The starting design is a 78-residue minibinder with three helices, modelled against a Tudor domain-containing protein from Strongyloidea.

Target sequence: MGKVLFEDDWCKITPDHLSIKCYYFPIGKRKKIDSTMIRGVYYVVQDLSDQWYKVKGWGMAITPCWWACDTLRCCHGSSNTYYNVVIDCGEATYKGFTVMNIGEFLRQLKLVAPHALYLNELPF

Starting design: NPGPPSPEARALNAYVEFLQKKMLEYLAIAKASPKLKAEKKDEYMPYFELYYEIVKASGDKEMAKHSKEAIEEAKAAN

The predicted pose of the binder on its target:
Amino acid sequence: MGKVLFEDDWCKITPDHLSIKCYYFPIGKRKKIDSTMIRGVYYVVQDLSDQWYKVKGWGMAITPCWWACDTLRCCHGSSNTYYNVVIDCGEATYKGFTVMNIGEFLRQLKLVAPHALYLNELPF
Amino acid sequence: NPGPPSPEARALNAYVEFLQKKMLEYLAIAKASPKLKAEKKDEYMPYFELYYEIVKASGDKEMAKHSKEAIEEAKAAN
Repeated sequence: MGKVLFEDDWCKITPDHLSIKCYYFPIGKRKKIDSTMIRGVYYVVQDLSDQWYKVKGWGMAITPCWWACDTLRCCHGSSNTYYNVVIDCGEATYKGFTVMNIGEFLRQLKLVAPHALYLNELPF
Repeated sequence: NPGPPSPEARALNAYVEFLQKKMLEYLAIAKASPKLKAEKKDEYMPYFELYYEIVKASGDKEMAKHSKEAIEEAKAAN
């Protein structure tokens, strides 16, 4: 496979793919997204306020977004900043997951998906 | 961004959460005890099948494939 450009507990970037770990409920297999198919990348700091209908710890939210597993998504410890990232890759649902080092994640993702729209907001 | 969901959307969300909770309960049981997996299979399978129907309706073909695979694993004898 290609060189690993970024990896944390929740995702991996290679030149050809963005891989989202623990994606498919309930088994937790990864989802590989062809980097050329990425249309939009949306990112927000994980909000401790009440946005329960937009995000989930795992599985389908009613804002047609499918969330990879992060059982502490609304409750991470205060010592770190976590982001929710949402990918639009032209499929029926948005793809949501957690990233900790958002700066490095975005820097590396832009190298393999420079064509995508990058916005500090959710698309829903 | 749209405002808060309608009562219908909230009901669907609660239903999905209920199904997911039931599926995880079964998988935890199945992991801990093959005997209990066999005993509980018929009780829990409808939850997996109903969830699969919702996933199919979403139009996400890869998610539907993986949801169907989860059904097959849940049905499998040990």

The binder lies across a surface made mostly of loops. Its first helix meets target Phe25, Pro26, Lys56 and Met60, its second reaches Phe25, Met60 and Trp66, and its third runs past Tyr23, Tyr24 and Ile27. The binder's N-terminal loop rests against target Trp52 and Tyr53. All structures and binding outcomes here are computer predictions, and none has been measured.

## Mutant 1: I54F+E62F

Binder Ile54 packs against target Met60, while binder Glu62 hydrogen-bonds to target Tyr24 and pairs with Lys31. Making both phenylalanine is predicted to impair binding severely, and no reliable complex emerges. Crowding near Met60 or the loss of polar contacts could be responsible.

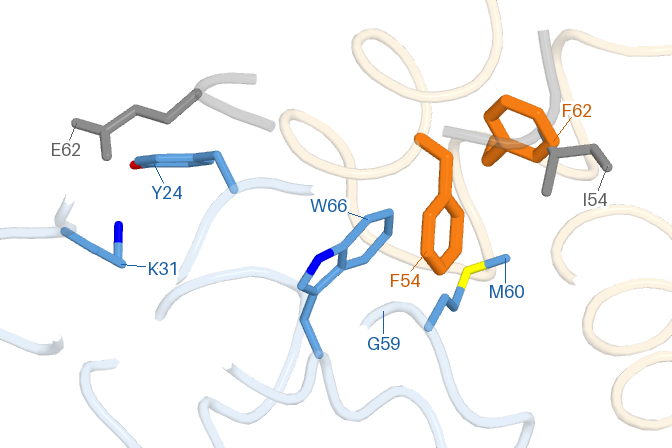
I54F+E62F overlaid on the earlier pose near target Tyr24, Lys31 and Met60, with old side chains gray, new ones orange and target residues blue. Throughout, dashed lines are the polar contacts of just the one model drawn; some don't hold up in repeat predictions, and the text doesn't count them.

## Mutant 2: Q20L

Binder Gln20 rests on target Phe25 and hydrogen-bonds to the backbone at Trp58 and Met60. With leucine, predicted binding is greatly impaired and the binder's placement becomes uncertain. Leucine's side chain cannot form hydrogen bonds, so it probably leaves those backbone groups without a partner.

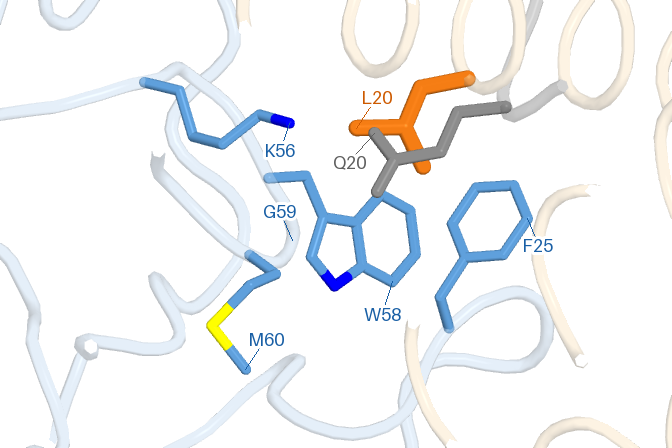
Q20L beside target Phe25, Trp58 and Met60.

## Mutant 3: L27E+E73R

Binder Leu27 lies against target Pro26, and binder Glu73 only grazes target Ile27. The pair is predicted to impair binding. Glu27 still meets Pro26 and Arg73 packs on Ile27, but the binder's Arg10 and Asn13 leave target Trp52, and its Glu69 loses a salt bridge to target Lys29. Charged groups may suit this nonpolar patch poorly.

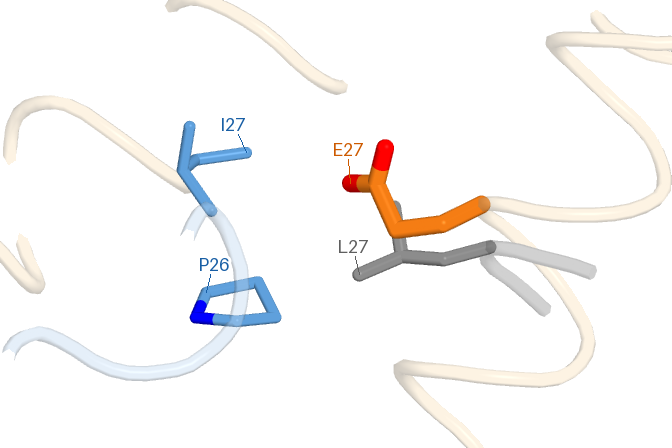
L27E beside target Pro26 and Ile27.

## Mutant 4: S58Q

Binder Ser58, in the second helix, makes only glancing contact with target Met60 and Ala92. Glutamine is predicted to improve binding, and this becomes the best design so far. Gln58 has no stable target partner, and some packing on target Trp52, Met60 and Trp66 disappears, so the contacts do not explain the gain. Glutamine's greater helix propensity may contribute.

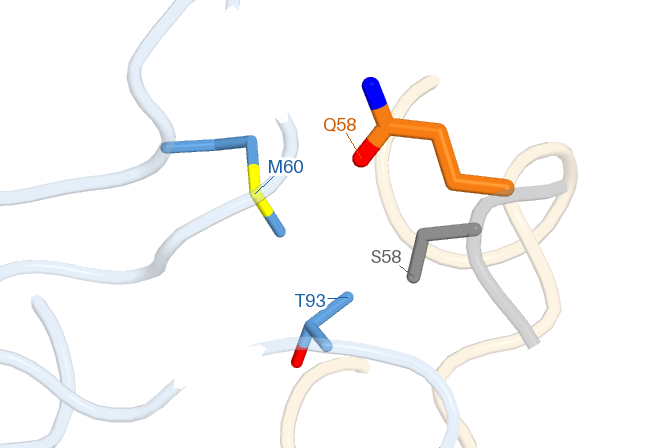
S58Q near target Met60 and Thr93.

## Mutant 5: H66Q

Binder His66 touches target Tyr24 and Lys29. Glutamine leaves predicted binding essentially unchanged and is not adopted. It keeps the Tyr24 contact, which suggests that a histidine ring is not needed there.

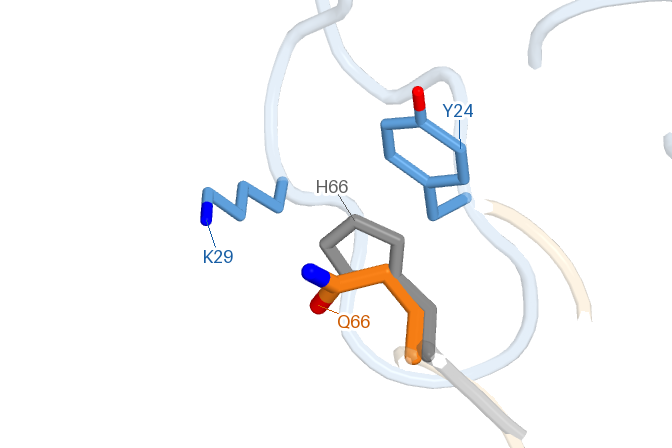
H66Q beside target Tyr24 and Lys29.

## Mutant 6: E17D

Binder Glu17 both packs against target Lys56 and forms a salt bridge with it. Shortening it to aspartate is predicted to impair binding. The bridge survives but the packing does not, and binder His66 loses touch with target Lys29. Side-chain length appears to matter here even when charge is conserved.

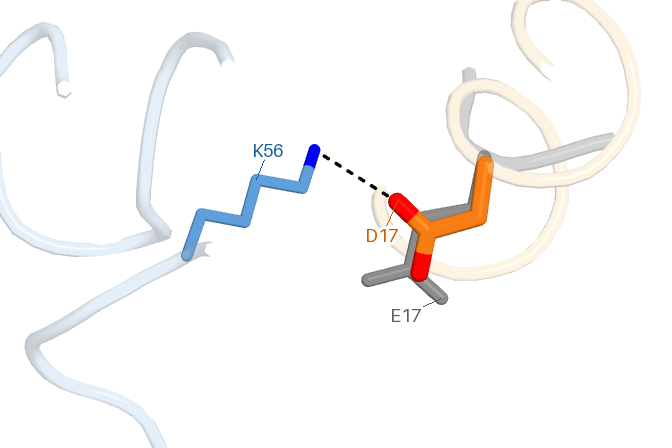
E17D beside target Lys56.

## Mutant 7: Q20V

In the best design so far, binder Gln20 contacts target Phe25 and hydrogen-bonds to the Trp58 backbone. Valine is predicted to impair binding sharply, leaving no dependable pose. Short, branched and nonpolar, it can presumably neither reach that backbone nor bond to it.

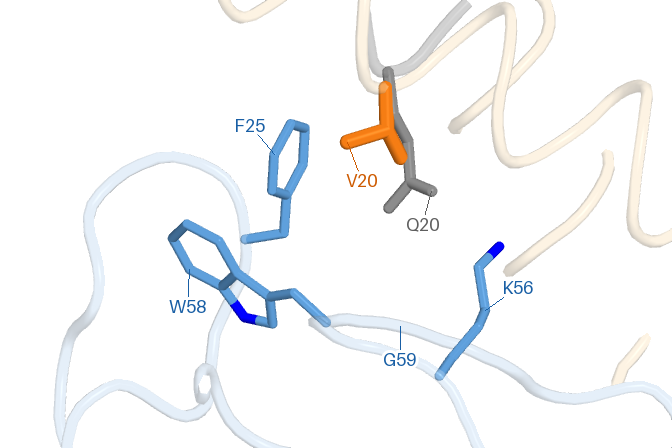
Q20V near target Phe25 and Trp58.

## Mutant 8: Y51F+E73V

Binder Tyr51 packs on target Phe25, while binder Glu73 brushes target Ile27. Together the substitutions are predicted to impair binding. Phe51 meets both Phe25 and Trp66 of the target, and Val73 has no lasting contact. The missing hydroxyl or the loss of Glu73 could matter, but the contacts give no clear cause.

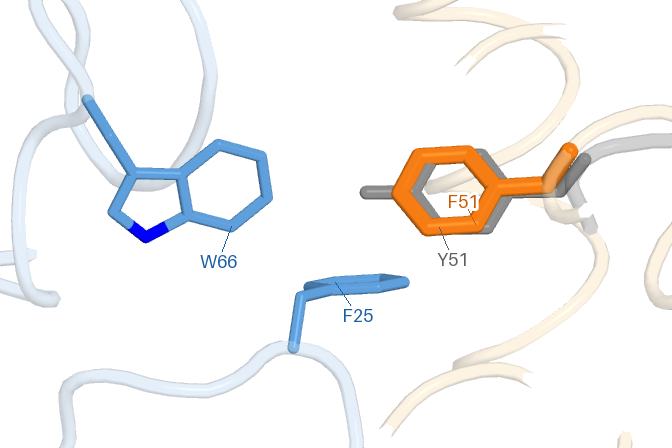
Y51F beside target Phe25 and Trp66.

## Mutant 9: Q20D

Aspartate replaces the binder glutamine that spans target Phe25 and the Trp58 backbone. Predicted binding is heavily impaired, with no trustworthy pose. Polarity alone seems insufficient: aspartate is shorter, brings a charge and lacks the amide's hydrogen-bond donor.

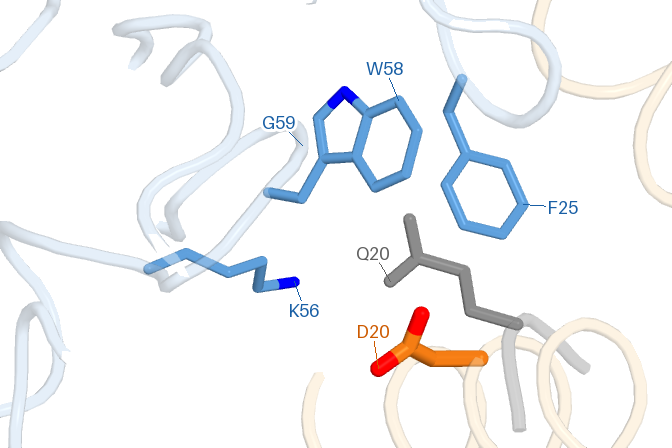
Q20D overlaid on the earlier pose near target Phe25 and Trp58.

## Mutant 10: P4R

Binder Pro4, in the N-terminal loop, lightly touches target Tyr53. Arginine here is predicted to impair binding. It finds no persistent partner, so the loop may give up proline's rigidity for nothing in return.

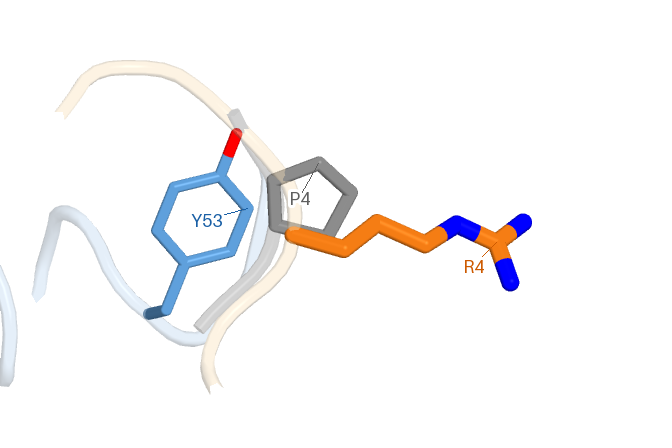
P4R near target Tyr53.

## Mutant 11: M63A+H66Q

Binder Met63 packs among target Tyr23, Tyr24 and Trp66, and binder His66 meets target Tyr24 and Lys29. The combination is predicted to improve binding, and both substitutions join S58Q in the best design so far.

Ala63 still touches target Tyr24 and Trp66, and Gln66 keeps Tyr24. Binder Val55 gains contact with target Trp66, and binder Gln58 and Asp60 with target Met60. Binder Glu62 loses its bonds to target Tyr24 and Lys31 but also escapes the like charge of Glu91. Since H66Q alone was neutral, M63A probably drives the gain, perhaps by letting the helices settle closer.

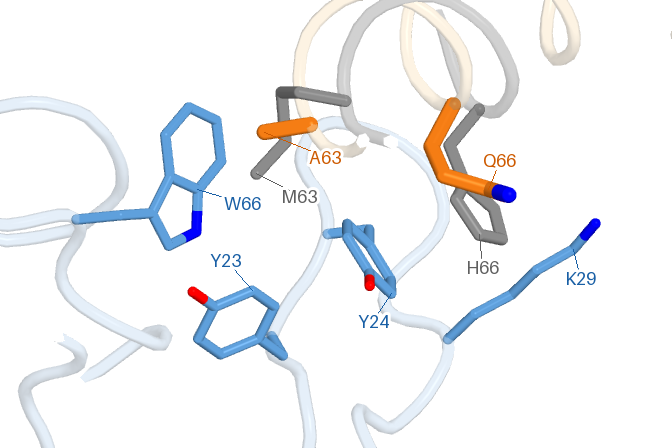
M63A+H66Q among target Tyr23, Tyr24, Lys29 and Trp66.

## Mutant 12: M23E+A63P

Binder Met23 covers target Phe25 and Pro26, and binder Ala63 sits against target Tyr24 and Trp66. A large impairment of binding is predicted, with no well-defined complex. Either change could account for it, as glutamate puts charge on a hydrophobic patch and proline tends to disrupt helices.

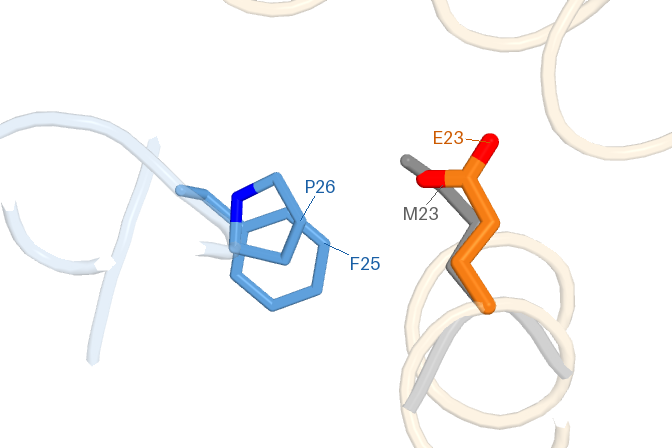
M23E overlaid on the earlier pose beside target Phe25 and Pro26.

## Mutant 13: Q20M

Methionine takes the place of binder Gln20, which packs on target Phe25 and bonds to the Trp58 backbone. It is predicted to impair binding greatly. Met20 packs on both residues, and binder Glu17 regains its salt bridge with target Lys56, but the backbone hydrogen bond is gone. A side chain of similar length apparently cannot make up for the amide.

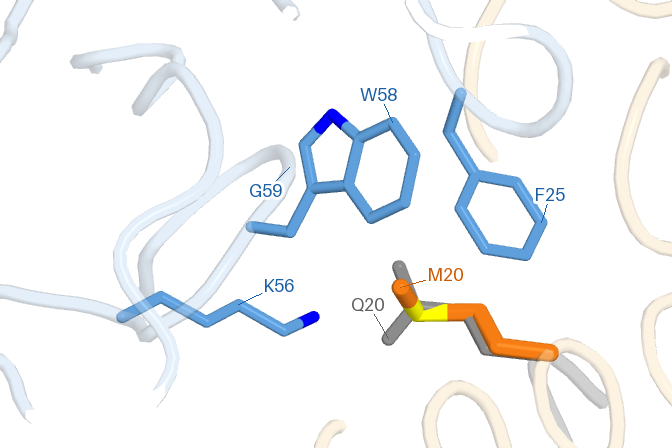
Q20M beside target Phe25, Lys56 and Trp58.

## Mutant 14: Q66S

Binder Gln66 lies against target Tyr24. With serine, the prediction is impaired binding. Ser66 still touches Tyr24, but binder Ala63 no longer does. Serine probably covers the ring less well than glutamine or histidine, and may also weaken the helix.

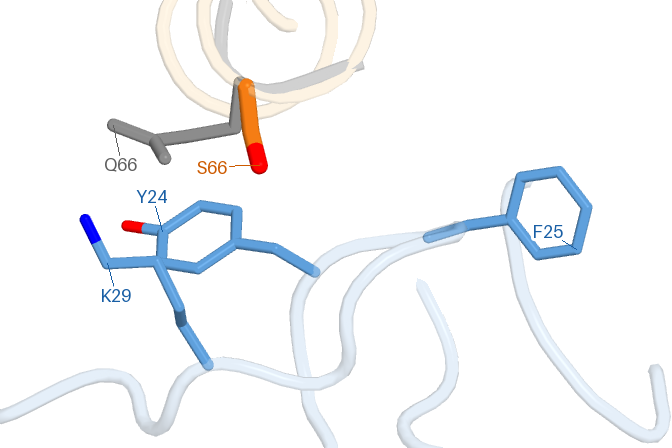
Q66S near target Tyr24 and Lys29.

## Mutant 15: M23L+Q66L

Binder Met23 contacts target Phe25 and Pro26, and binder Gln66 contacts target Tyr24. The two leucines are predicted to impair binding substantially. Leu23 keeps only Phe25, while Leu66 meets Tyr24 and Lys29. Binder Glu62 recovers its bonds to target Tyr24 and Lys31, along with its repulsive neighbor Glu91, and binder Asp60 stops packing on target Thr93. The fit may have shifted, though neither leucine can be singled out.

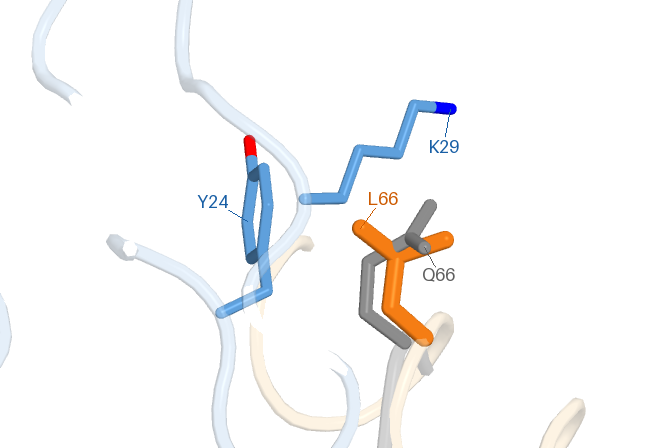
Q66L beside target Tyr24 and Lys29.

## Mutant 16: N1F+N13E

Binder Asn1 skims target Tyr53 and Lys54, while binder Asn13 hydrogen-bonds to target Lys56 and packs on Ile62. Predicted binding is strongly impaired. Phe1 reaches target Phe124, but Glu13 merely packs on Lys56, with no salt bridge. Although binder Glu62 regains its polar contacts, binder Asp60 loses its bridge to target Lys95. The lost bonds of Asn13 and Asp60 plausibly outweigh the additions.

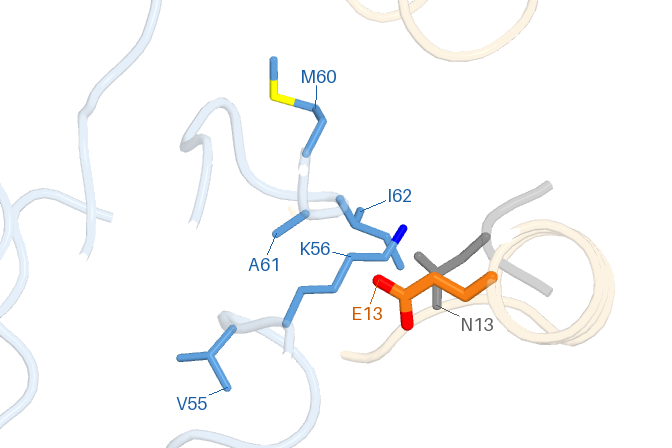
N13E near target Lys56 and Ile62.

## Mutant 17: P4M+E62Q

Binder Pro4 now rests on target Trp52, and binder Glu62 on target Tyr24. This pair is predicted to impair binding severely, and the binder cannot be placed reliably. A looser N-terminal loop or the lost charge at position 62 might be the cause, but the two cannot be separated.

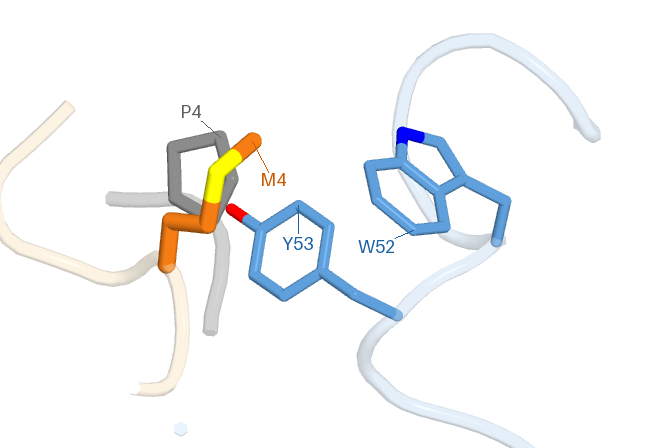
P4M near target Trp52 and Tyr53.

## Mutant 18: E17Q+Y51E

Binder Glu17 packs against target Lys56, and binder Tyr51 against target Phe25. The predicted impairment of binding is large, and no convincing pose remains. One substitution removes a charge that complements lysine and the other swaps an aromatic contact for a carboxylate, so both may contribute.

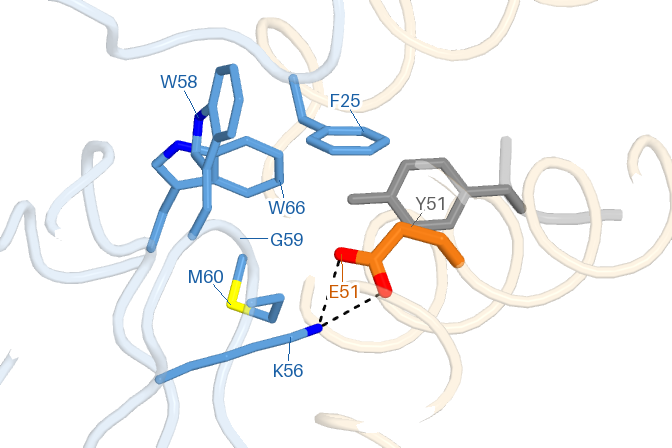
Y51E near target Phe25, Met60 and Trp66.

## Mutant 19: P4L

Leucine replaces binder Pro4, which lies on target Trp52. The substitution is predicted to improve binding and is kept. Leu4 packs on target Tyr53 instead, and its compact nonpolar side chain probably suits that ring better than arginine did.

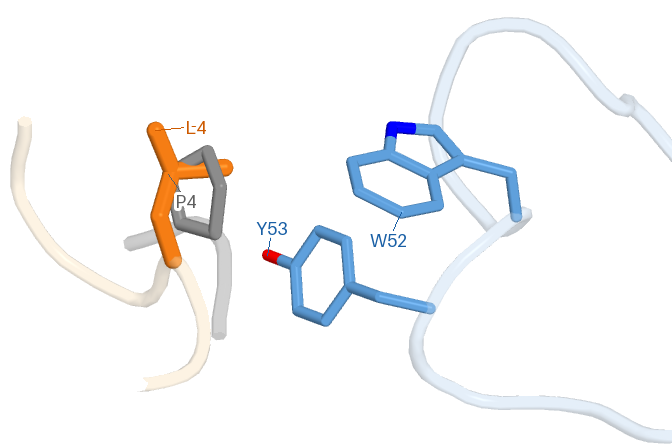
P4L beside target Trp52 and Tyr53.

## The resulting design and the target's preferences

The best design overall carries P4L+S58Q+M63A+H66Q. It is predicted to bind far better than the starting design, with a confidently modelled interface.

Final design: NPGLPSPEARALNAYVEFLQKKMLEYLAIAKASPKLKAEKKDEYMPYFELYYEIVKAQGDKEAAKQSKEAIEEAKAAN

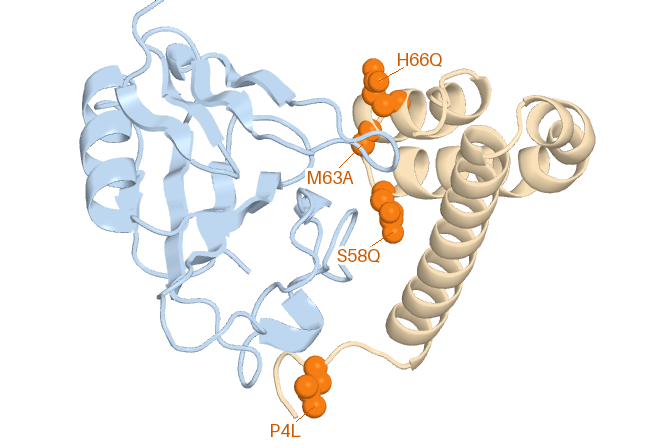
The final complex, with the target pale blue, the binder pale orange and the substituted side chains as orange spheres.

The predictions favor glutamine at binder position 20 most clearly. It packs on target Phe25 while bonding to the Trp58 backbone, and leucine, valine, aspartate and methionine all fare far worse. Around it, binder Met23, Leu24, Leu27 and Tyr51 cover target Phe25 and Pro26. Charged replacements in this patch look best avoided, although they were tried only in pairs with other changes.

Along the binder's third helix, the predictions favor a small alanine at 63 against target Tyr24 and Trp66, and glutamine over serine at 66. They also favor glutamine at binder position 58, finally resting on target Met60, and leucine rather than arginine at 4, beside target Tyr53.

Among the polar contacts, glutamate is preferred to aspartate at binder position 17. Binder Asn13 bonds to target Lys56, and binder Asp60 to target Thr93 and Lys95, though neither was tested alone. Extra contacts do not by themselves improve predicted binding: the favored designs combine close nonpolar packing with a few precisely placed polar groups.